The target is Antitoxin SocA-like Panacea domain-containing protein.

Target sequence: MHINQAGDYIILKLTEAFDEFNHLKLHKLLYYAQAWYLAFYGKKLFAEDFQAWIHGPINRTLYDRFVSTKSLYSDIERDDISPEFELNALSVQNRNHLDTILETDAKFSGVQLEEMTHKETPWIEARKGYRSSQRCEEPINAVVMREYYAARLKVNNDK

Starting minibinder: DEELVPLFESGEDADGNPYLEVTLVPRSEVSDEERRTGAESAVAFVRANRRSPDPDIRQIARIARALLLRHIRNAGDEFLADIFERLAAIPVNQ

Predicted structure:
């Protein structure tokens, strides 16, 4: 599905719940939507790879949509939903998947989700050769994502 | 095109430690008994592990809860309706 359709769905669901959130959090929720879709279905939800920014995974298309009016720390509002957004154009499977991501991760702040991604192999591997404060726009490898997040679907309590 | 449903499997590793595995499978490939047994395992795991100090264990507990609640609600699954009530009663982890 297109990243902007998934983004608009998340904006709709969070604003219906009166949950305040910023542009950074929108990127992180969409990253985990991709991550868990790769883990469960073995294929990408979004065709475009996320980039390994200092602020964690960022989708370039979504960033460019908002950059003229909203920084990563700007709040996202109901009026930011595209006029072309049609809820019924989304498949039941994709709506259920996005609802699952929201139920799983929407309670975390954008900063908390960013911190989670900083500790995970896909972002770390994409940053290989970069310092922690160095600007990086390398794509996060979807095969690495699939392997990493699929392995987390079986967890032992002995660790 | 076929409906995918969550399947939960539990067991013990080689050291005797309990684990939970989560998959999505075609509804036609899983019996009602397997779905029920898996759902019971998921409830027990979520209840025991929602405040685990291990972030990986907390993450799978959150995903297991979310998948099962969304599946039962969206499919109108009366066979598992009591599972929905039991999961909804478990406090959301902070």
């Amino acid at each position: 599905m297109h990243i902007n359709q998934a983004g608009d769905y998340i904006i709709l669901k969070l604003t219906e719940a009166f949950d305040e959130f910023n542009h950074l959090k929108l990127h992180k929720l969409l990253y985990y939507a991709q991550a868990w879709y790769l883990a469960f279905y073995g294929k990408k939800l979004f065709a475009e790879d996320f980039q390994a920014w200092i602020h964690g995974p960022i989708n370039r298309t979504l960033y460019d949509r908002f950059v003229s009016t909203k920084s990563l720390y700007s709040d996202i509002e109901r009026d930011d939903i595209s006029p072309e957004f049609e809820l019924n154009a989304l498949s039941v499977q994709n709506r259920n998947h996005l609802d699952t991501i929201l139920e799983t991760d929407a309670k975390f702040s954008g900063v908390q989700l960013e911190e989670m991604t900083h500790k995970e192999t896909p972002w770390i591997e994409a940053r290989k050769g970069y310092r922690s404060s160095q600007r990086c726009e390398e794509p996060i490898n979807a095969v690495v994502m699939r392997e990493y997040y699929a392995a987390r679907l079986k967890v032992n309590n002995d660790k | 095109d076929e409906e995918l449903v969550p399947l939960f499997e539990s067991g013990e590793d080689a050291d005797g430690n309990p684990y939970l595995e989560v998959t999505l499978v075609p509804r036609s490939e899983v019996s009602d008994e397997e779905r029920r047994t898996g759902a019971e395992s998921a409830v027990a795991f979520v209840r025991a592990n929602r405040r685990s100090p291990d972030p990986d264990i907390r993450q799978i507990a959150r995903i297991a809860r979310a998948l099962l609640l969304r599946h039962i609600r969206n499919a109108g699954d009366e066979f598992l309706a009591d599972i929905f009530e039991r999961l909804a009663a478990i406090p959301v982890n902070q």

All structures and binding effects described here are computed predictions, not measurements.

## Round 1: Arg62Met

Problem: Arg62, in the binder's second helix, rests against target Phe108, near the like-charged Lys107. Would Arg62Met give a better binder than the starting template?

Solution: No, a worse binder is predicted. The pose shifts, and Met62 meets target Thr104 instead. Arginine's contact with the aromatic ring may be worth more than relief from charge repulsion.

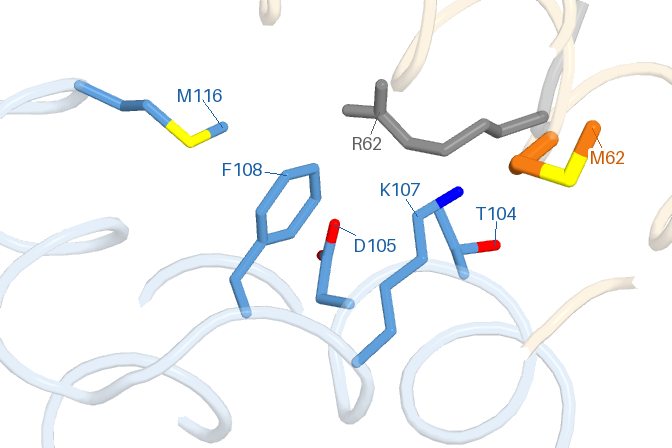
Arg62Met, with the old side chain gray, the new one orange, and target residues including Thr104, Lys107 and Phe108 blue. Throughout, dashed lines are the polar contacts of just the one model drawn; the description keeps to bonds found in a majority of the models.

## Round 2: Leu4Val and Glu21Asp

Problem: Binder Leu4, in the first strand, touches target Tyr41, while Glu21, in the second, touches target Lys154. What consequence do Leu4Val and Glu21Asp have for binding?

Solution: Predicted binding becomes far weaker, and no reliable pose emerges. Both shorter side chains may fall short of their partners, but their effects cannot be separated.

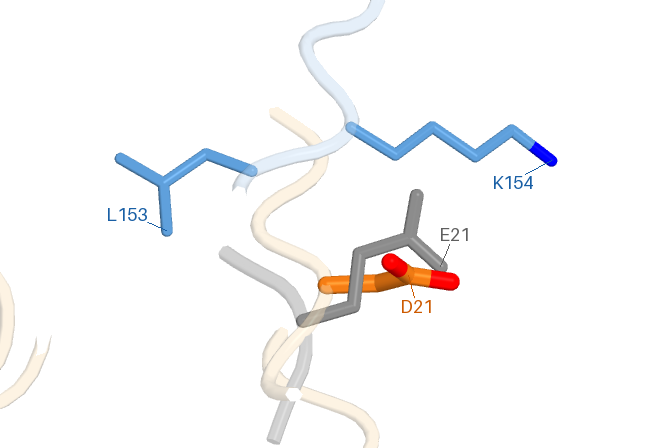
Glu21Asp with target Leu153 and Lys154.

## Round 3: Gln59Glu and Asn93Tyr

Problem: The binder's helical Gln59 contacts target Trp36 and hydrogen-bonds to Arg152. Its loop residue Asn93 makes a backbone hydrogen bond to target Lys107. With Gln59Glu and Asn93Tyr, does it bind better or worse?

Solution: Worse; predicted binding drops sharply. The binder cannot be placed with confidence, so contacts offer no explanation. A charge beside tryptophan or a bulkier loop could each be costly.

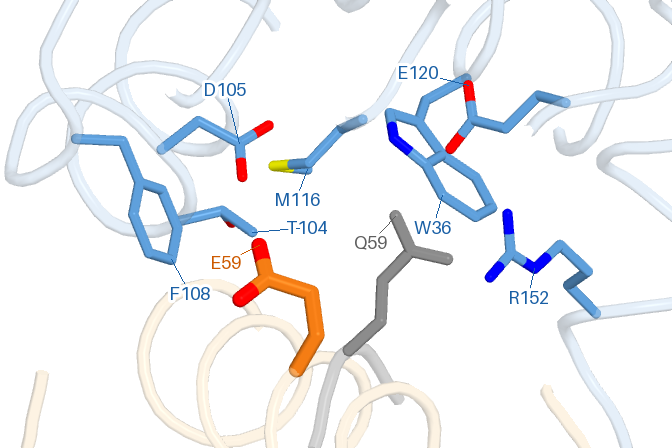
Gln59Glu, laid onto the template's pose, with target Trp36, Asp105 and Arg152.

## Round 4: Leu4Ile and Leu20Ile

Problem: Binder Leu4 leans on target Tyr41, and Leu20, in the second strand, grazes target Leu153, Lys154 and Val155. Is a variant with Leu4Ile and Leu20Ile likely to gain or lose affinity?

Solution: It is predicted to lose affinity. The pose shifts, Ile4 has no stable partner, and Ile20 remains peripheral. As with valine, branching near the backbone may keep position 4 from reaching the tyrosine.

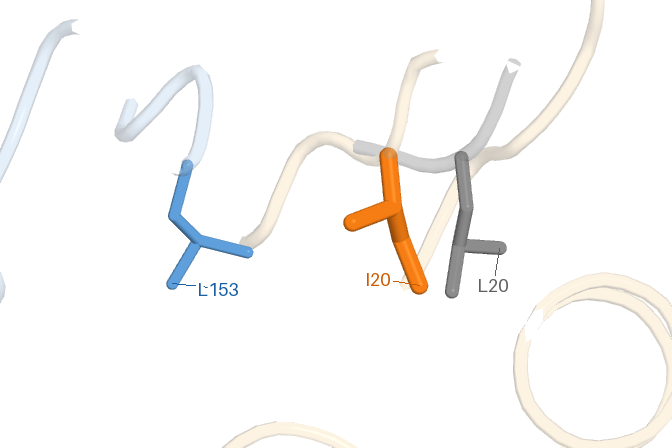
Leu20Ile with target Leu153.

## Round 5: Leu24Met and Arg70Asn

Problem: The binder's strand residue Leu24 lies against target Phe40 and Tyr41, and its helical Arg70 against target Asp99 and Thr100. Does a variant with Leu24Met and Arg70Asn lose affinity?

Solution: No, it gains predicted affinity and becomes the template. Met24 keeps both aromatic partners, while Asn70 touches target Asp99. Flexible methionine may fit the rings more comfortably, though neither edit is tested alone.

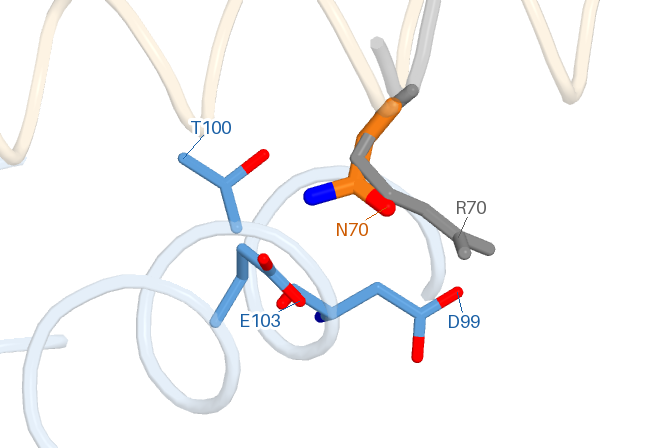
Arg70Asn with target Asp99, Thr100 and Glu103.

## Round 6: Arg62Val and Gln94Met

Problem: Binder Arg62 still contacts target Phe108, while the binder's terminal Gln94 has no lasting partner. Do Arg62Val and Gln94Met reduce affinity?

Solution: Yes, modelled affinity seems to decrease. Val62 touches target Thr104, Met94 stays unengaged, and binder Arg65 loses its salt bridge to target Glu103. Valine is probably too short to replace arginine against the phenylalanine.

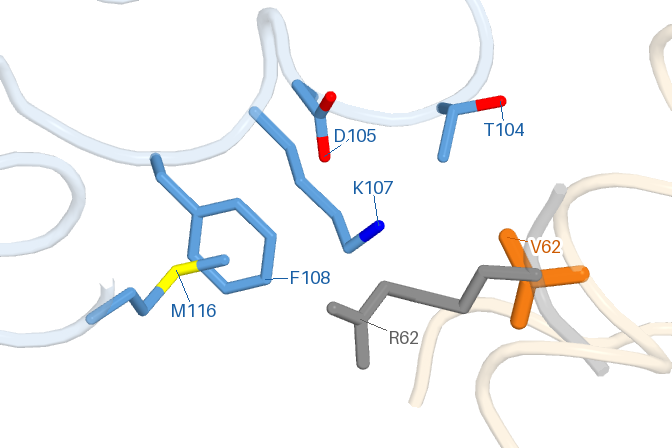
Arg62Val with target Thr104, Lys107 and Phe108.

## Round 7: Arg62Ala and Leu67Met

Problem: Along the binder's helix, Arg62 meets target Phe108, and Leu67 meets target Phe40 and Thr100. Would Arg62Ala with Leu67Met give a better binder?

Solution: No, the prediction is a worse binder. Ala62 only brushes target Thr104, and Met67 keeps target Phe40 but loses Thr100. Thinner packing at either site could be responsible.

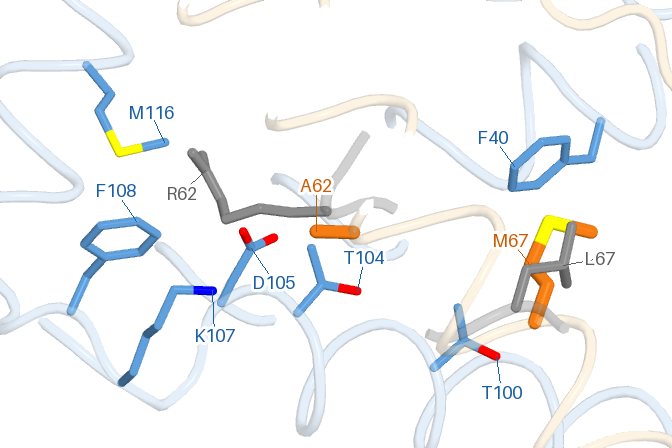
Arg62Ala and Leu67Met with target Phe40, Thr100, Thr104 and Phe108.

## Round 8: Glu21Arg and Asn93Glu

Problem: Binder Glu21 pairs its backbone with target Leu153, touches Lys154 and hydrogen-bonds to Asn156. Binder Asn93 now lacks a consistent contact. What do Glu21Arg and Asn93Glu do to binding?

Solution: Computed binding becomes stronger, and both edits enter the template. Arg21 lies along target Lys154 and Asn156, and Glu93 makes a backbone hydrogen bond to target Lys107. A negative charge near Lys107 plausibly helps, although either edit could supply the gain.

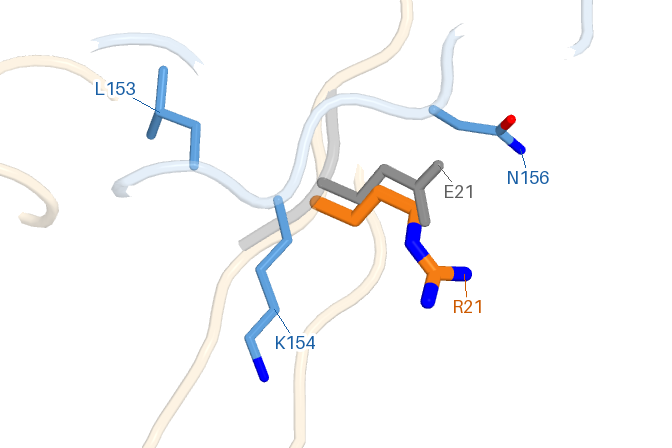
Glu21Arg with target Leu153, Lys154 and Asn156.

## Round 9: Asn70Asp and Asn74Ser

Problem: On the binder's helix, Asn70 touches target Asp99 and Thr100, while Asn74 hydrogen-bonds to target Asn96 and Asp99. You are deciding whether to order a variant with Asn70Asp and Asn74Ser. Does it bind the target better or worse than the template?

Solution: Much worse; predicted binding drops steeply. Asp70 hydrogen-bonds to target Thr100 but sits near the negative Glu103. Binder Ser74 keeps only the bond to target Asn96. Repulsion from this acidic patch and the lost bond may both contribute.

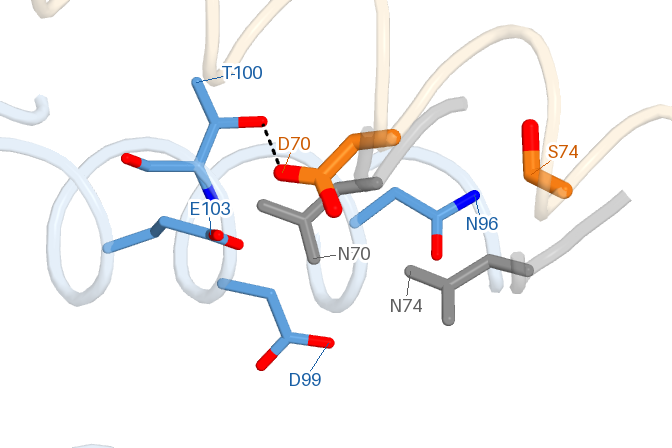
Asn70Asp and Asn74Ser with target Asn96, Asp99, Thr100 and Glu103.

## Round 10: Ile63Leu

Problem: The binder's helical Ile63 nestles among target Trp36, Phe40 and Thr104. Is Ile63Leu likely to gain or lose affinity?

Solution: It is expected to gain affinity, and it joins the template. Leu63 keeps the same partners, while binder Arg62 gains a hydrogen bond to the backbone of target Thr104 and a salt bridge with Asp105. Some other contacts lapse, but leucine generally suits helices better and may seat this one more snugly.

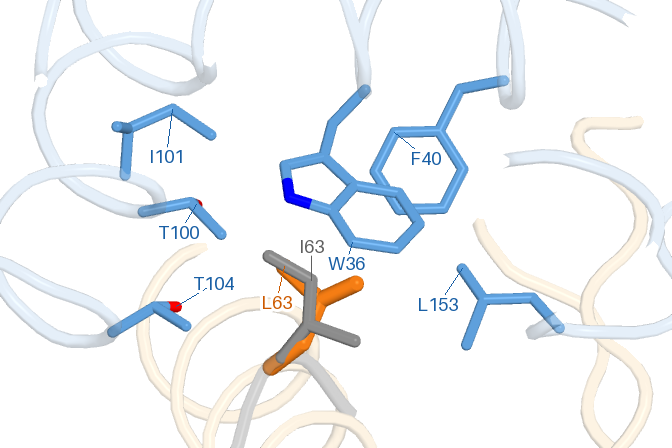
Ile63Leu with target Trp36, Phe40 and Thr104.

## Round 11: Gln59Asn

Problem: Binder Gln59 hydrogen-bonds to target Arg152. Gln59Asn keeps the amide on a side chain one carbon shorter. Does this variant lose affinity?

Solution: Yes, much of the predicted affinity is lost. Asn59 merely skims target Thr104, Asp105 and Phe108, and binder Arg62 loses its salt bridge. The likely cost is a polar group left at the interface with neither a hydrogen bond nor good packing.

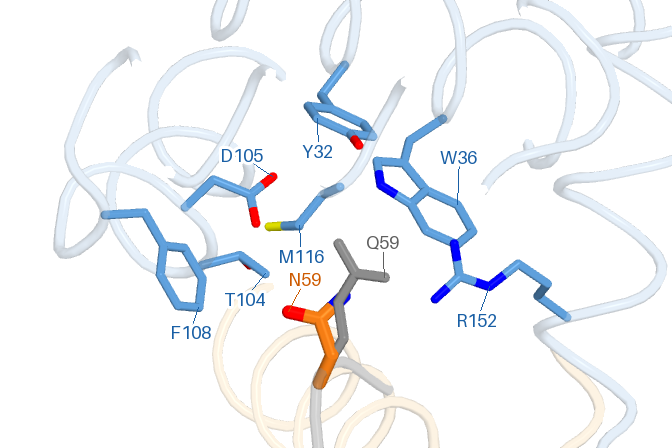
Gln59Asn with target Thr104, Asp105, Phe108 and Arg152.

## Round 12: Met24Leu and Ile60Leu

Problem: Binder Met24 covers target Phe40 and Tyr41, and the binder's helical Ile60 touches target Arg152. Do Met24Leu and Ile60Leu reduce affinity?

Solution: Yes, computed affinity seems to fall greatly. In a shifted pose, Leu24 meets target Tyr41 and Gln93, and Leu60 meets target Leu153 and Val155. Binder Leu4 and Arg21 lose their packing. Altered side-chain shapes may displace the binder, though neither edit can be singled out.

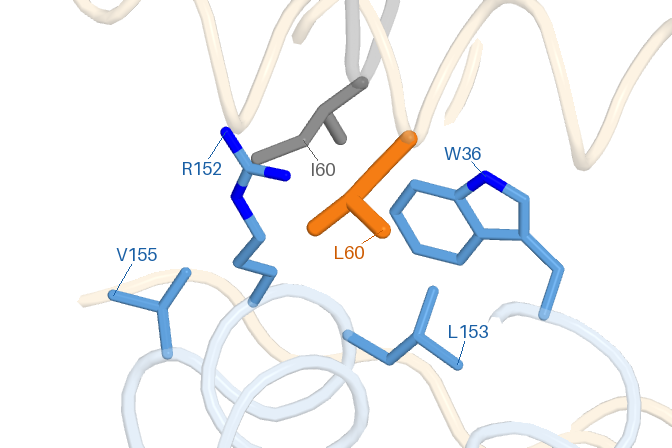
Ile60Leu with target Arg152, Leu153 and Val155.

## Round 13: Ile60Phe and Leu63Ser

Problem: Binder Ile60 rests on target Arg152, and Leu63 on target Trp36, Phe40 and Thr104. Would ordering Ile60Phe with Leu63Ser give you a better binder?

Solution: No, a far worse one is predicted, with no dependable pose to inspect. Phenylalanine may crowd its site, while small, polar serine would probably leave the aromatic patch poorly covered.

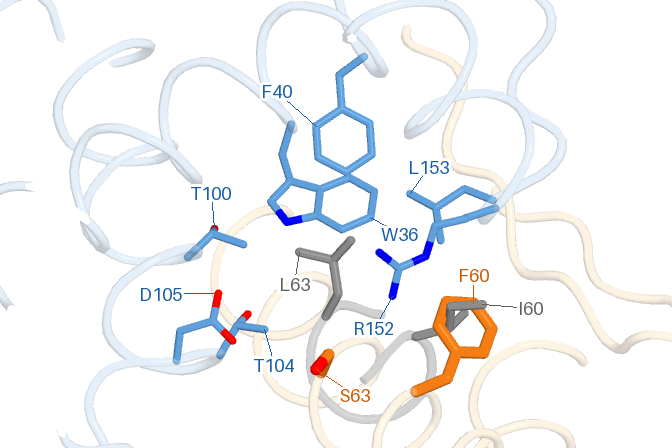
Leu63Ser and Ile60Phe, laid onto the template's pose, with target Trp36, Phe40 and Arg152.

## Round 14: Met24Pro

Problem: Met24 reaches from the binder's second strand to target Phe40 and Tyr41. What consequence does Met24Pro have for binding?

Solution: Modelled binding becomes far weaker. Pro24 touches target Ala39 through Gly42, but the pose shifts, and binder Asp56 and Gln59 lose their polar links to target Arg152. Proline, rigid and lacking a backbone hydrogen-bond donor, probably distorts the strand.

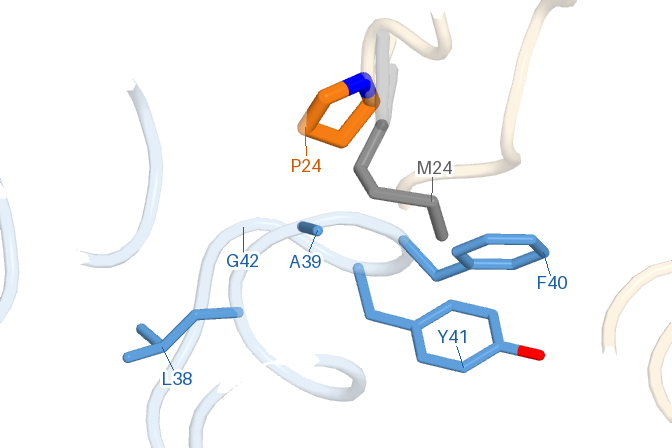
Met24Pro, with the old binder laid onto the new pose, beside target Ala39, Phe40, Tyr41 and Gly42.

## Round 15: Arg21Gln and Gln59Val

Problem: Binder Arg21 touches target Lys154, and binder Gln59 hydrogen-bonds to target Arg152. Does a variant with Arg21Gln and Gln59Val bind better or worse than the template?

Solution: Neither; predicted binding is about the same, so the template stays. Gln21 still touches target Lys154, and Val59 settles against target Phe108. Nonpolar packing may repay the lost hydrogen bond in a way asparagine cannot.

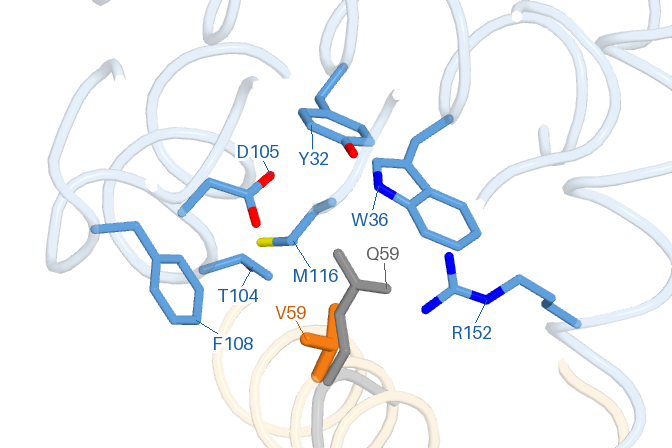
Gln59Val with target Trp36, Phe108 and Arg152.

## What the target wants

The best design comes from round 10 and carries Glu21Arg, Leu24Met, Ile63Leu, Arg70Asn and Asn93Glu. It is predicted to bind far better than the start, with a confidently modelled interface.

Final sequence: DEELVPLFESGEDADGNPYLRVTMVPRSEVSDEERRTGAESAVAFVRANRRSPDPDIRQIARLARALLLNHIRNAGDEFLADIFERLAAIPVEQ

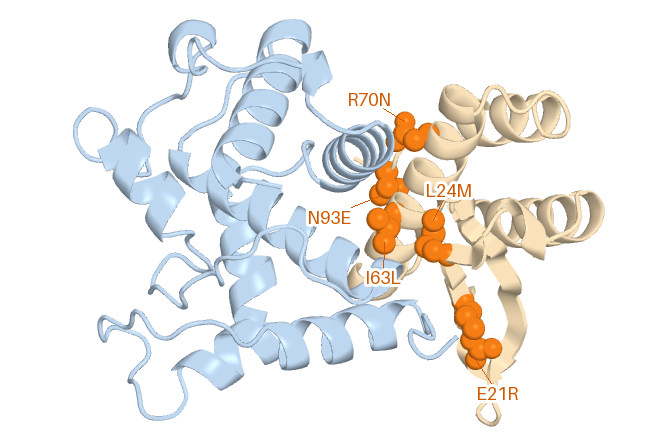
The final complex, with the target pale blue, the binder pale orange, and side chains that differ from the start as orange spheres.

The predictions favor hydrophobic cover for target Trp36, Phe40 and Tyr41, supplied by binder Leu4, Met24, Leu63 and Leu67. Of these, only Leu63 has a gain shown in isolation. They also favor binder Asp56, Gln59 and Ile60 around target Arg152, and the long Arg62 against target Thr104, Asp105 and Phe108. Valine appears tolerable at binder position 59, at least alongside Gln21.

Toward the edges, they favor neutral amides at binder positions 70 and 74 facing the target's acidic helix, a long polar side chain at 21 along target Lys154, and glutamate at 93 near target Lys107.

They disfavor replacing binder Arg62 with a nonpolar residue, or placing asparagine at 59 or proline at 24. On the weaker evidence of paired edits, they also discourage valine or isoleucine at 4, aspartate at 21 or 70, glutamate at 59, leucine or phenylalanine at 60, and serine at 63.